Engineer: What is the target, and where is its site?

Analyst: It is the J domain of the co-chaperone HscB homolog from Burkholderia mallei. The site is mostly helical, with a few loop residues. All structures and outcomes here are model predictions, not experimental results.

Engineer: The target sequence is SHFDLFHLPARFALDEPTLDAAYRAVQSQVHPDRFAAAGDAQKRIAMQWATRANEAYQTLRDPLKRATYLLHL

The starting nanobody is EVQLVESGGGLVQAGGSLRLFCAASGFTFDDYVTAWLRQAPGKRREWVATISSRGRTQYADSVKDRFTISRDNAKNTVSLQMNSLKPEDTAIYFCARLDRYEDYGRRKYNQYWGQGTQVTVSS

The two are predicted to dock like this:
Amino acid sequence: SHFDLFHLPARFALDEPTLDAAYRAVQSQVHPDRFAAAGDAQKRIAMQWATRANEAYQTLRDPLKRATYLLHL
Amino acid sequence: EVQLVESGGGLVQAGGSLRLFCAASGFTFDDYVTAWLRQAPGKRREWVATISSRGRTQYADSVKDRFTISRDNAKNTVSLQMNSLKPEDTAIYFCARLDRYEDYGRRKYNQYWGQGTQVTVSS
């Protein structure tokens, strides 16, 4: 789940600074500079994780989207 | 396009009750959630309660067991029954709605907000 990606419990109440820090940590691991010398497969995997992280972050940052996500789990 | 209009706000003494209404009009989708949020002076907007188009509910811990969110499909309204009100519940209350739809096979969302209704709880 989106919560699992950020190591957060699956509930509506969350600490926004903790979410922001978790998002920053994931993005630092997949930043293009870290893969400049990597092969194409490694770059594709990093891009997939970056996309997943952004999608999860945008969902959980918005209280209404977060509520929608939780109600349909 | 959905329009949301809140009503039912007012001044009430601590321990009292109010019922807020959120009337929706215009084009709607079948897959949606409606939420109540509130904003007290000098604070960020906070989530209060959510109800889905299928009737599932969630509440913020601060209002659980005091507030009840419900919907009336015939009147296209969502209401928030607020009991045992406290001065801390003083805020502008907004209803918001998030409609889910598909556009070219992609999941999309429309988000709508009402103008808000003032609730003031005196001690």
């Amino acid at each position: 789940s989106h919560f699992d990606l950020f190591h957060l419990p699956a509930r509506f109440a969350l600490d926004e600074p903790t979410l922001d820090a978790a998002y920053r940590a994931v993005q630092s691991q997949v930043h293009p500079d870290r893969f400049a010398a990597a092969g194409d497969a490694q770059k594709r995997i990093a891009m997939q994780w970056a996309t997943r992280a952004n999608e999860a972050y945008q969902t959980l940052r918005d209280p209404l989207k977060r509520a929608t996500y939780l109600l349909h789990l | 396009e959905v329009q949301l209009v809140e009503s039912g706000g007012g001044l009430v003494q601590a321990g009292g009750s109010l019922r807020l209404f959120c009337a929706a009009s215009g084009f709607t989708f079948d897959d949606y959630v409606t939420a109540w949020l509130r904003q007290a002076p000098g604070k960020r907007r906070e989530w209060v309660a959510t109800i889905s188009s299928r009737g599932r509910t969630q509440y913020a811990d601060s209002v659980k067991d005091r507030f009840t969110i419900s919907r009336d499909n015939a009147k296209n309204t969502v209401s928030l029954q607020m009991n045992s009100l406290k001065p801390e519940d003083t805020a502008i209350y907004f209803c918001a709605r998030l409609d889910r739809y598909e556009d070219y096979g992609r999941r999309k969302y429309n988000q709508y907000w009402g103008q808000g209704t003032q609730v003031t709880v005196s001690s």

Both are numbered sequentially, with no antibody scheme. Does the binder's Ser53Thr/Gln58Leu, in CDR2, do anything to binding?

Analyst: Yes, it weakens predicted binding. Neither the start nor this mutant has a reliable pose, so contacts cannot say why.

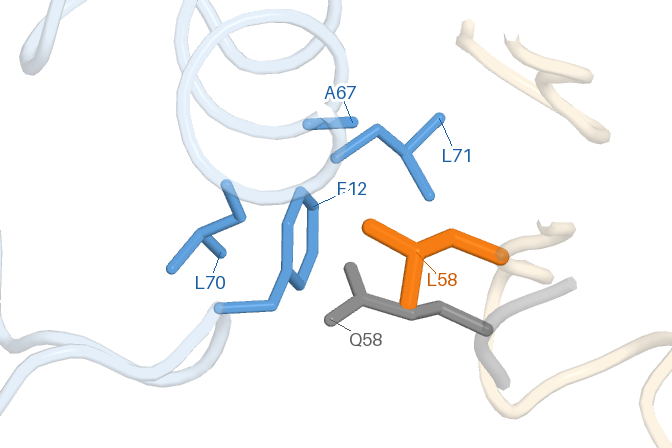
Gln58Leu near target Ala67, Leu70 and Leu71, with the old side chain gray, the new one orange and the target blue. In every panel, a dashed line is a polar contact in that particular model; a bond that most other predictions lack is treated as absent in the text.

Engineer: True or false: Arg56Leu/Gln111Tyr, in CDR2 and CDR3, changes binding very little.

Analyst: False; predicted binding deteriorates, again with no dependable pose to interpret.

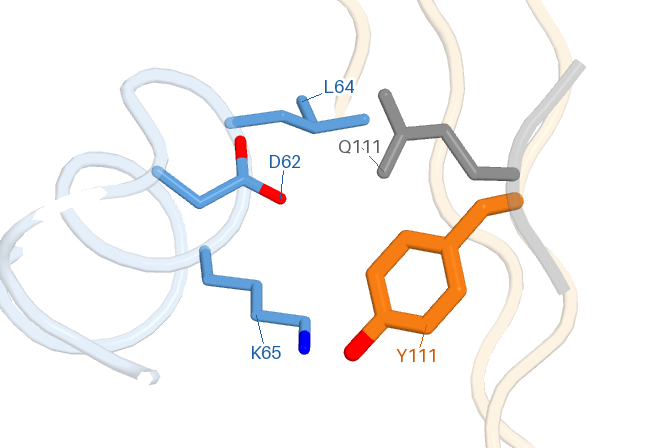
Gln111Tyr near target Asp62, Leu64 and Lys65.

Engineer: Val33Thr in CDR1: keep or toss?

Analyst: Toss; modelled binding worsens. A hydroxyl replaces a methyl, but what it faces is uncertain.

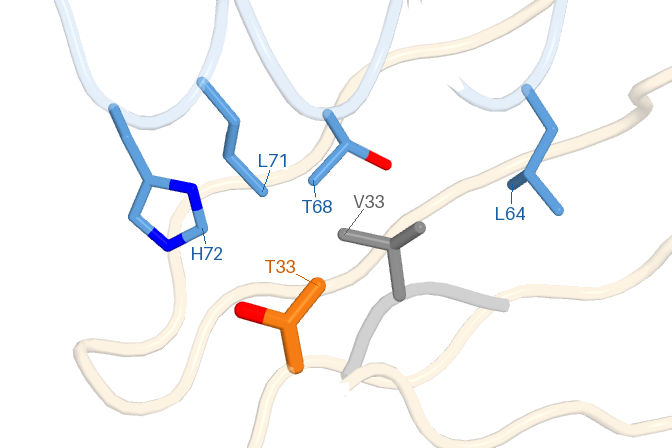
Val33Thr near target Leu64, Thr68 and Leu71.

Engineer: Would Val33Ala lose grip on the target?

Analyst: Yes, its grip is expected to loosen. Its placement is unresolved too, and the start remains the best design so far.

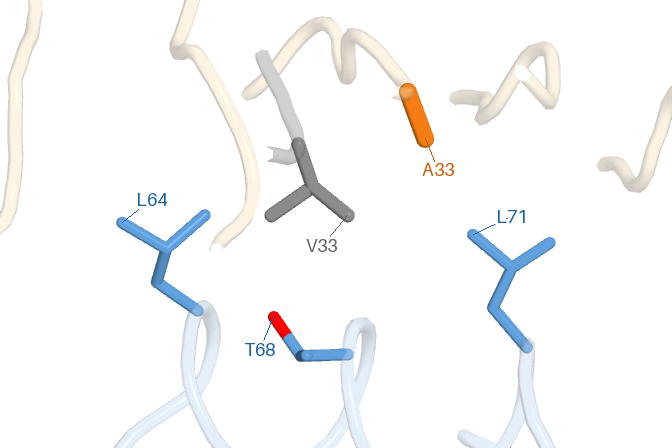
Val33Ala near target Leu64, Thr68 and Leu71.

Engineer: Does Gln58Leu alone do anything?

Analyst: Yes, it strengthens predicted binding and is carried forward. A credible pose emerges, with binder Leu58 against target Ala67, Leu70 and Leu71. That nonpolar patch probably suits leucine better than a polar amide, and Ser53Thr appears to be the liability in the earlier pair.

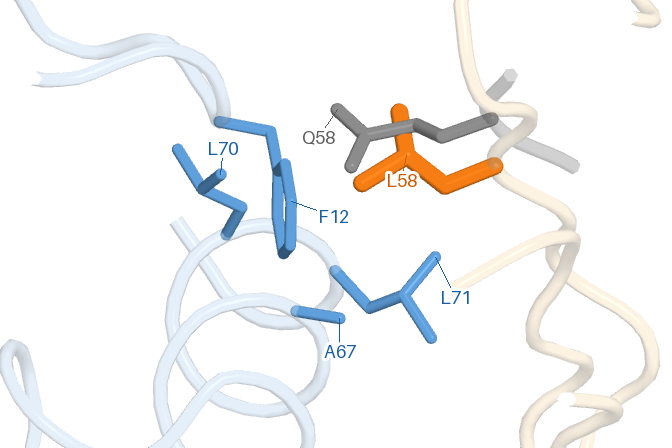
Gln58Leu near target Ala67, Leu70 and Leu71.

Engineer: True or false: Asp31Gln/Ala96Met/Gln111Ile makes little difference.

Analyst: False; computed binding deteriorates sharply. Beforehand, binder Gln111 hydrogen-bonds to target Asp62 and rests on Leu64, while binder Asp31 and Ala96 graze His72 and Leu64 respectively. The mutant has no clear pose. Isoleucine cannot make that hydrogen bond, though any of the swaps could be responsible.

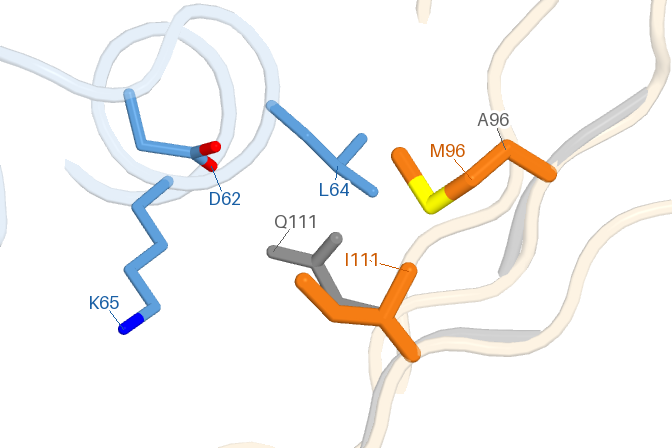
Gln111Ile and Ala96Met laid onto the earlier pose, near target Asp62 and Leu64.

Engineer: Ser52Leu in CDR2: keep or toss?

Analyst: Toss; predicted binding worsens. The serine brushes target Leu71 and His72, and with leucine the pose becomes uncertain, perhaps for lack of room.

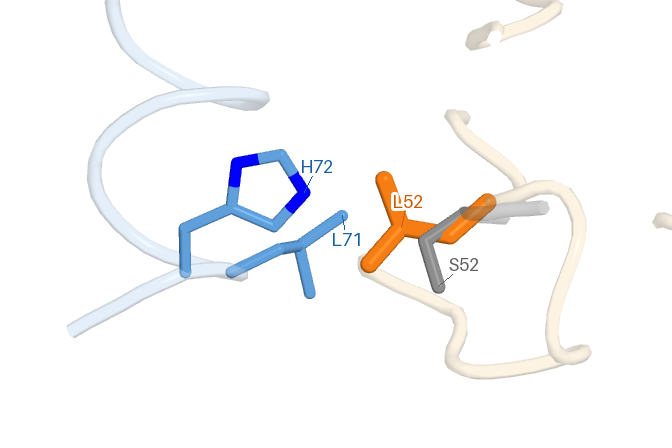
Ser52Leu near target Leu71 and His72.

Engineer: Would Arg56Asn/Leu58Gln/Gln111Arg lose grip?

Analyst: Yes, its modelled grip loosens greatly, leaving no trustworthy pose. Binder Arg56 lies against target Leu71 and hydrogen-bonds to its backbone. This mutant replaces it, along with the helpful Leu58 and the partner of target Asp62, so blame cannot be divided.

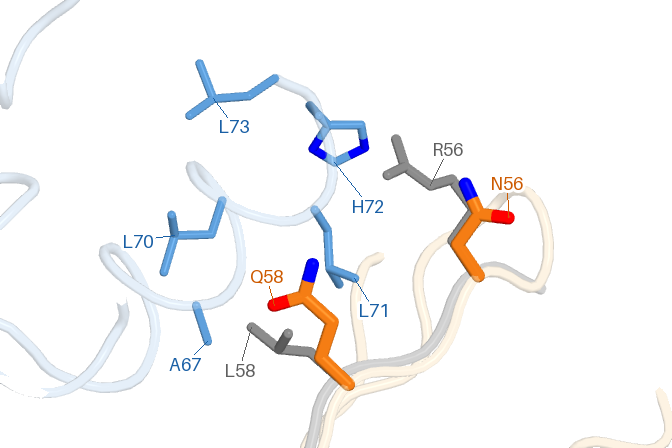
Leu58Gln and Arg56Asn laid onto the earlier pose, near target Ala67, Leu70 and Leu71.

Engineer: Does Leu98Val in CDR3 affect binding at all?

Analyst: Yes, predicted binding strengthens, and the swap stays. Leucine contacts target Leu64, Lys65 and Thr68; valine gives up Lys65. Elsewhere, target His72 gains a hydrogen bond from binder Asp31 and packing from Arg100, and binder Tyr109 reaches target Thr59. The shorter side chain may let its neighbours settle closer.

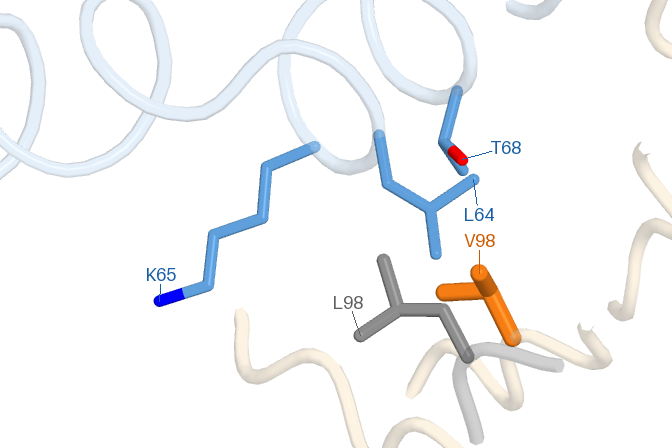
Leu98Val near target Leu64, Lys65 and Thr68.

Engineer: True or false: Ser52Thr/Glu102Arg changes little against the best design so far.

Analyst: False; computed binding improves, and both swaps are retained. Threonine sits against target Leu71, which serine only skims, so an extra methyl may fit where leucine's bulk does not. Binder position 102 makes no lasting contact either way, but its charge reversal could still contribute.

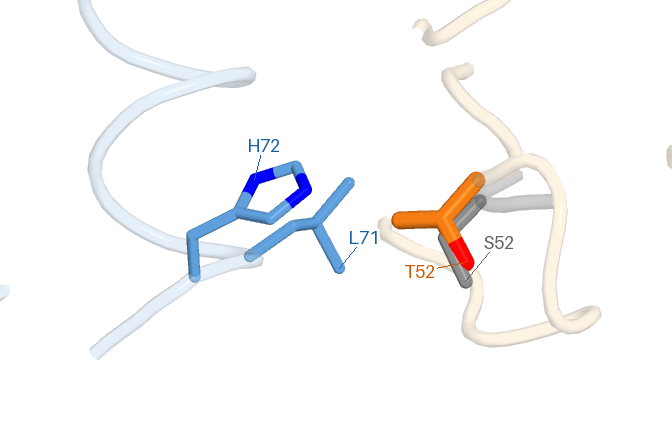
Ser52Thr near target Leu71 and His72.

Engineer: Gln111Lys: keep or toss?

Analyst: Either; predicted binding is about the same, so glutamine stays. A salt bridge replaces the hydrogen bond to target Asp62, and contact with Leu64 persists. The cost of taking charges out of water may offset their attraction.

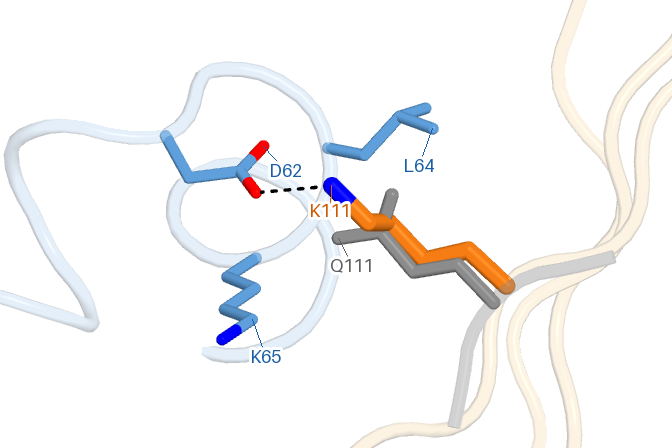
Gln111Lys near target Asp62, Leu64 and Lys65.

Engineer: Would Arg56Pro/Thr57Val/Arg106Glu lose grip?

Analyst: Yes, a large loss is predicted. Proline forfeits the hydrogen bond to target Leu71's backbone and most of the packing there, a plausible but unisolated cause. Binder position 57 grazes Leu71 as before, position 106 loses its faint touch on target Thr51, and binder Tyr109 leaves Thr59.

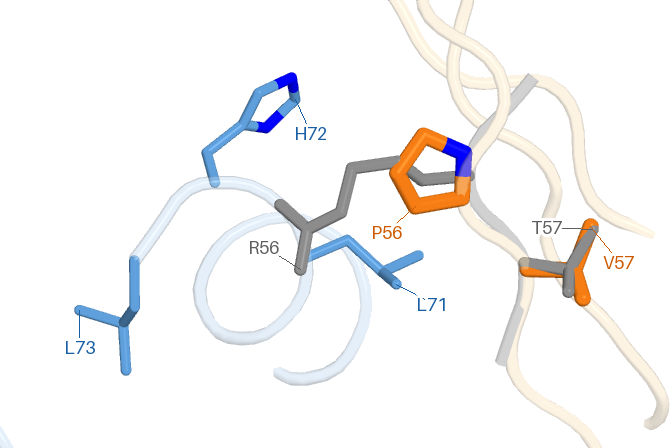
Arg56Pro and Thr57Val near target Leu71, His72 and Leu73.

Engineer: Does Asp31Gly/Thr50Ser/Tyr109Arg do anything?

Analyst: Yes, it greatly weakens modelled binding. Binder Tyr109 covers target Thr59, Lys65 and Thr68, whereas arginine finds no steady partner. Binder position 50 slackens against Leu71, and position 31 loses a light touch on His72. Binder Arg100 also leaves Thr68 and His72, and Gln111 loses its hydrogen bond. The missing ring may matter, but so may the other swaps.

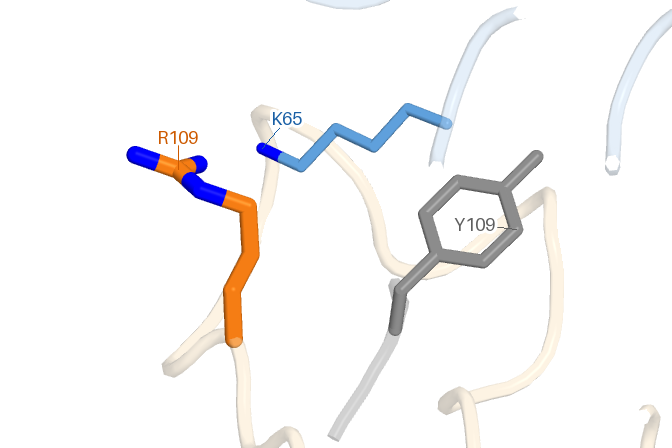
Tyr109Arg near target Lys65, with the old binder laid onto the new pose.

Engineer: True or false: on the current design, Val33Ala changes little.

Analyst: False; predicted binding falls steeply. Valine rests on target Thr68, while alanine merely brushes His72. The binder seems to shift: its Trp113 leaves target Leu64, its Trp47 arrives there, and its Leu58 picks up target Phe12.

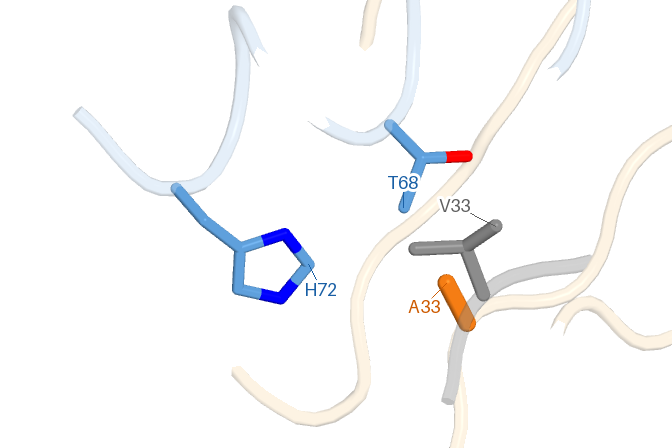
Val33Ala near target Thr68 and His72.

Engineer: Phe29Ser/Val33Ala/Gln111Lys: keep or toss?

Analyst: Keep all three; computed binding improves. Here alanine preserves the Thr68 contact, lysine packs against target Asp62 and Leu64 and salt-bridges to Asp62, and binder Thr52 gains His72. Binder position 29, in CDR1, has no steady contact before or after. Neither Val33Ala nor Gln111Lys helps alone, which suggests an indirect effect of Phe29Ser or of the combination.

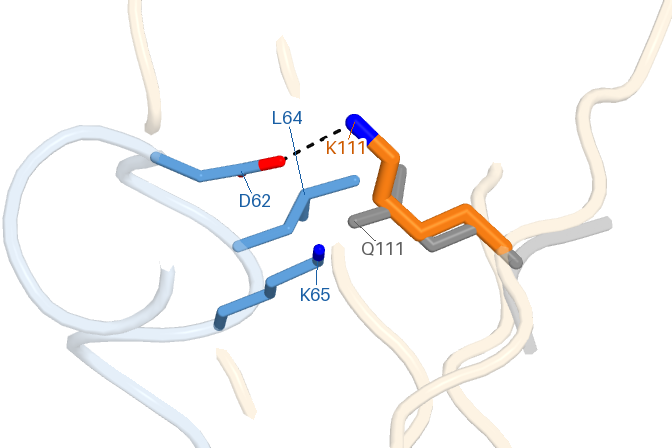
Gln111Lys near target Asp62, Leu64 and Lys65.

Engineer: Would Lys111Tyr lose grip?

Analyst: Yes, its predicted grip loosens greatly. Tyrosine lies against target Lys65, abandoning Leu64 and the Asp62 salt bridge. Binder Ala33 and Ala96 lose their packing, and binder Arg44 its salt bridge to target Glu16. A bulky neutral ring probably suits this spot less than a flexible hydrogen-bond donor.

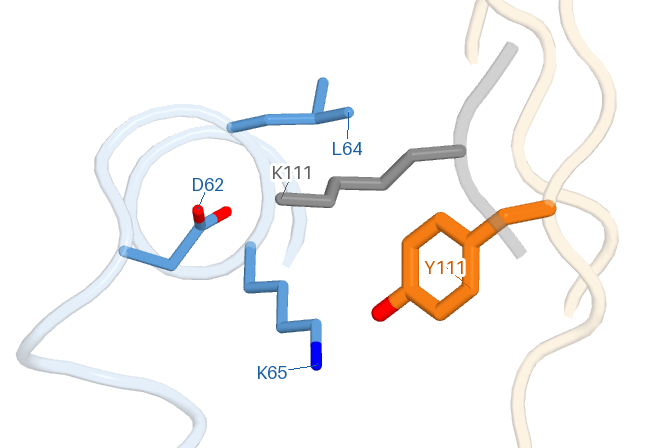
Lys111Tyr near target Asp62, Leu64 and Lys65.

Engineer: Does Ala33Val/Arg106Tyr do anything?

Analyst: Not really; it is predicted to be about neutral and is not adopted. Binder position 33 still meets target Thr68, and tyrosine skims Thr51 and Glu55 where arginine skims Thr51. Binder Thr52 loses His72 and Val98 loses Thr68, without evident net cost.

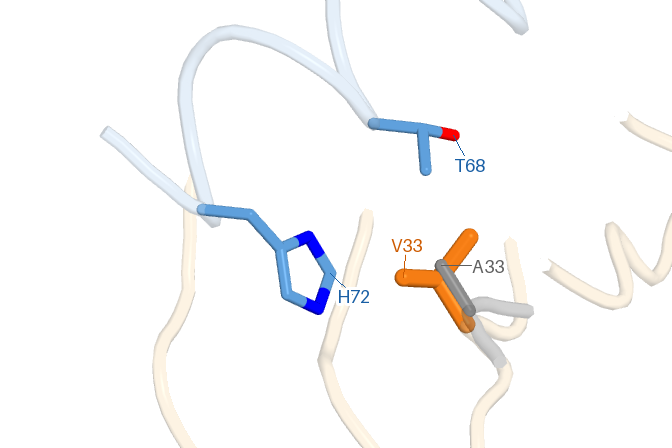
Ala33Val near target Thr68 and His72.

Engineer: True or false: Ala33Val/Leu58Glu hardly changes binding.

Analyst: False; modelled binding deteriorates severely, and no reliable pose remains. Since valine is tolerated in the previous mutant, glutamate is the likelier cause: it would put a charge where leucine meets nonpolar target Ala67, Leu70 and Leu71.

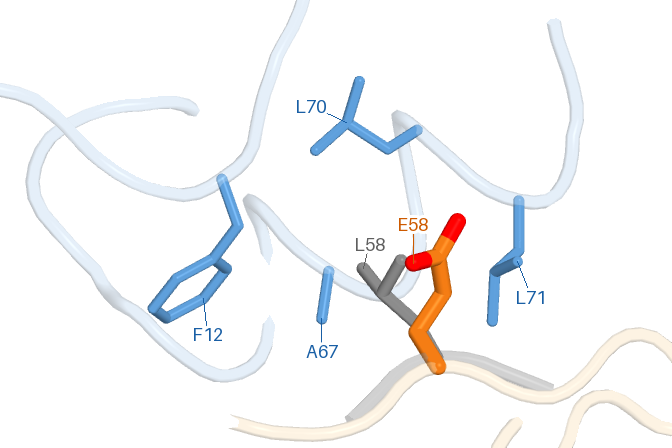
Leu58Glu laid onto the earlier pose, near target Ala67, Leu70 and Leu71.

Engineer: Which design is best overall?

Analyst: The one carrying Phe29Ser/Val33Ala/Ser52Thr/Gln58Leu/Leu98Val/Glu102Arg/Gln111Lys. It is predicted to bind far better than the start, with a confidently modelled interface.

Its sequence is EVQLVESGGGLVQAGGSLRLFCAASGFTSDDYATAWLRQAPGKRREWVATITSRGRTLYADSVKDRFTISRDNAKNTVSLQMNSLKPEDTAIYFCARVDRYRDYGRRKYNKYWGQGTQVTVSS

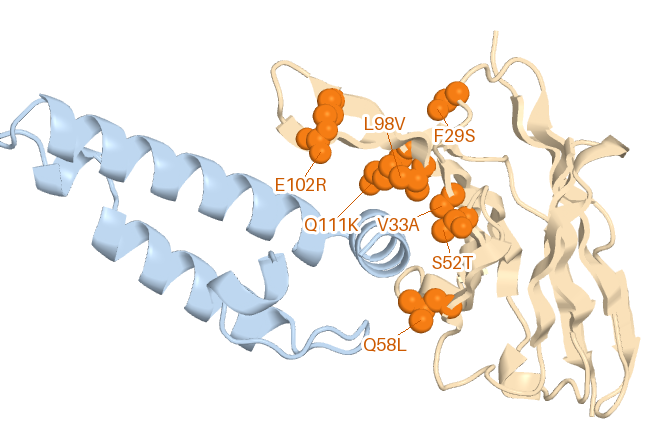
The final complex, with the target pale blue, the binder pale orange and side chains that differ from the start as orange spheres.

Engineer: What does this target want from a binder?

Analyst: The predictions favor nonpolar cover for its leucine-rich helix. Binder Leu58 meets target Ala67, Leu70 and Leu71, while framework Trp47 meets Phe12 and Ala67. Binder Leu37, Ala96, Val98 and Trp113 surround target Leu64. Target Leu71 takes the binder's compact Thr50 and Thr52, plus a backbone hydrogen bond from Arg56. Binder Tyr109, Arg100 and a small residue at 33 cover target Thr68, with the choice of alanine or valine depending on the other swaps.

They also favor partners for the target's acids: lysine or glutamine at binder 111 for Asp62, and Arg44 for Glu16. They disfavor glutamine and probably glutamate at 58, leucine at 52, and tyrosine at 111. Replacing Arg56 or Tyr109 also looks risky, though that evidence comes only from combined swaps.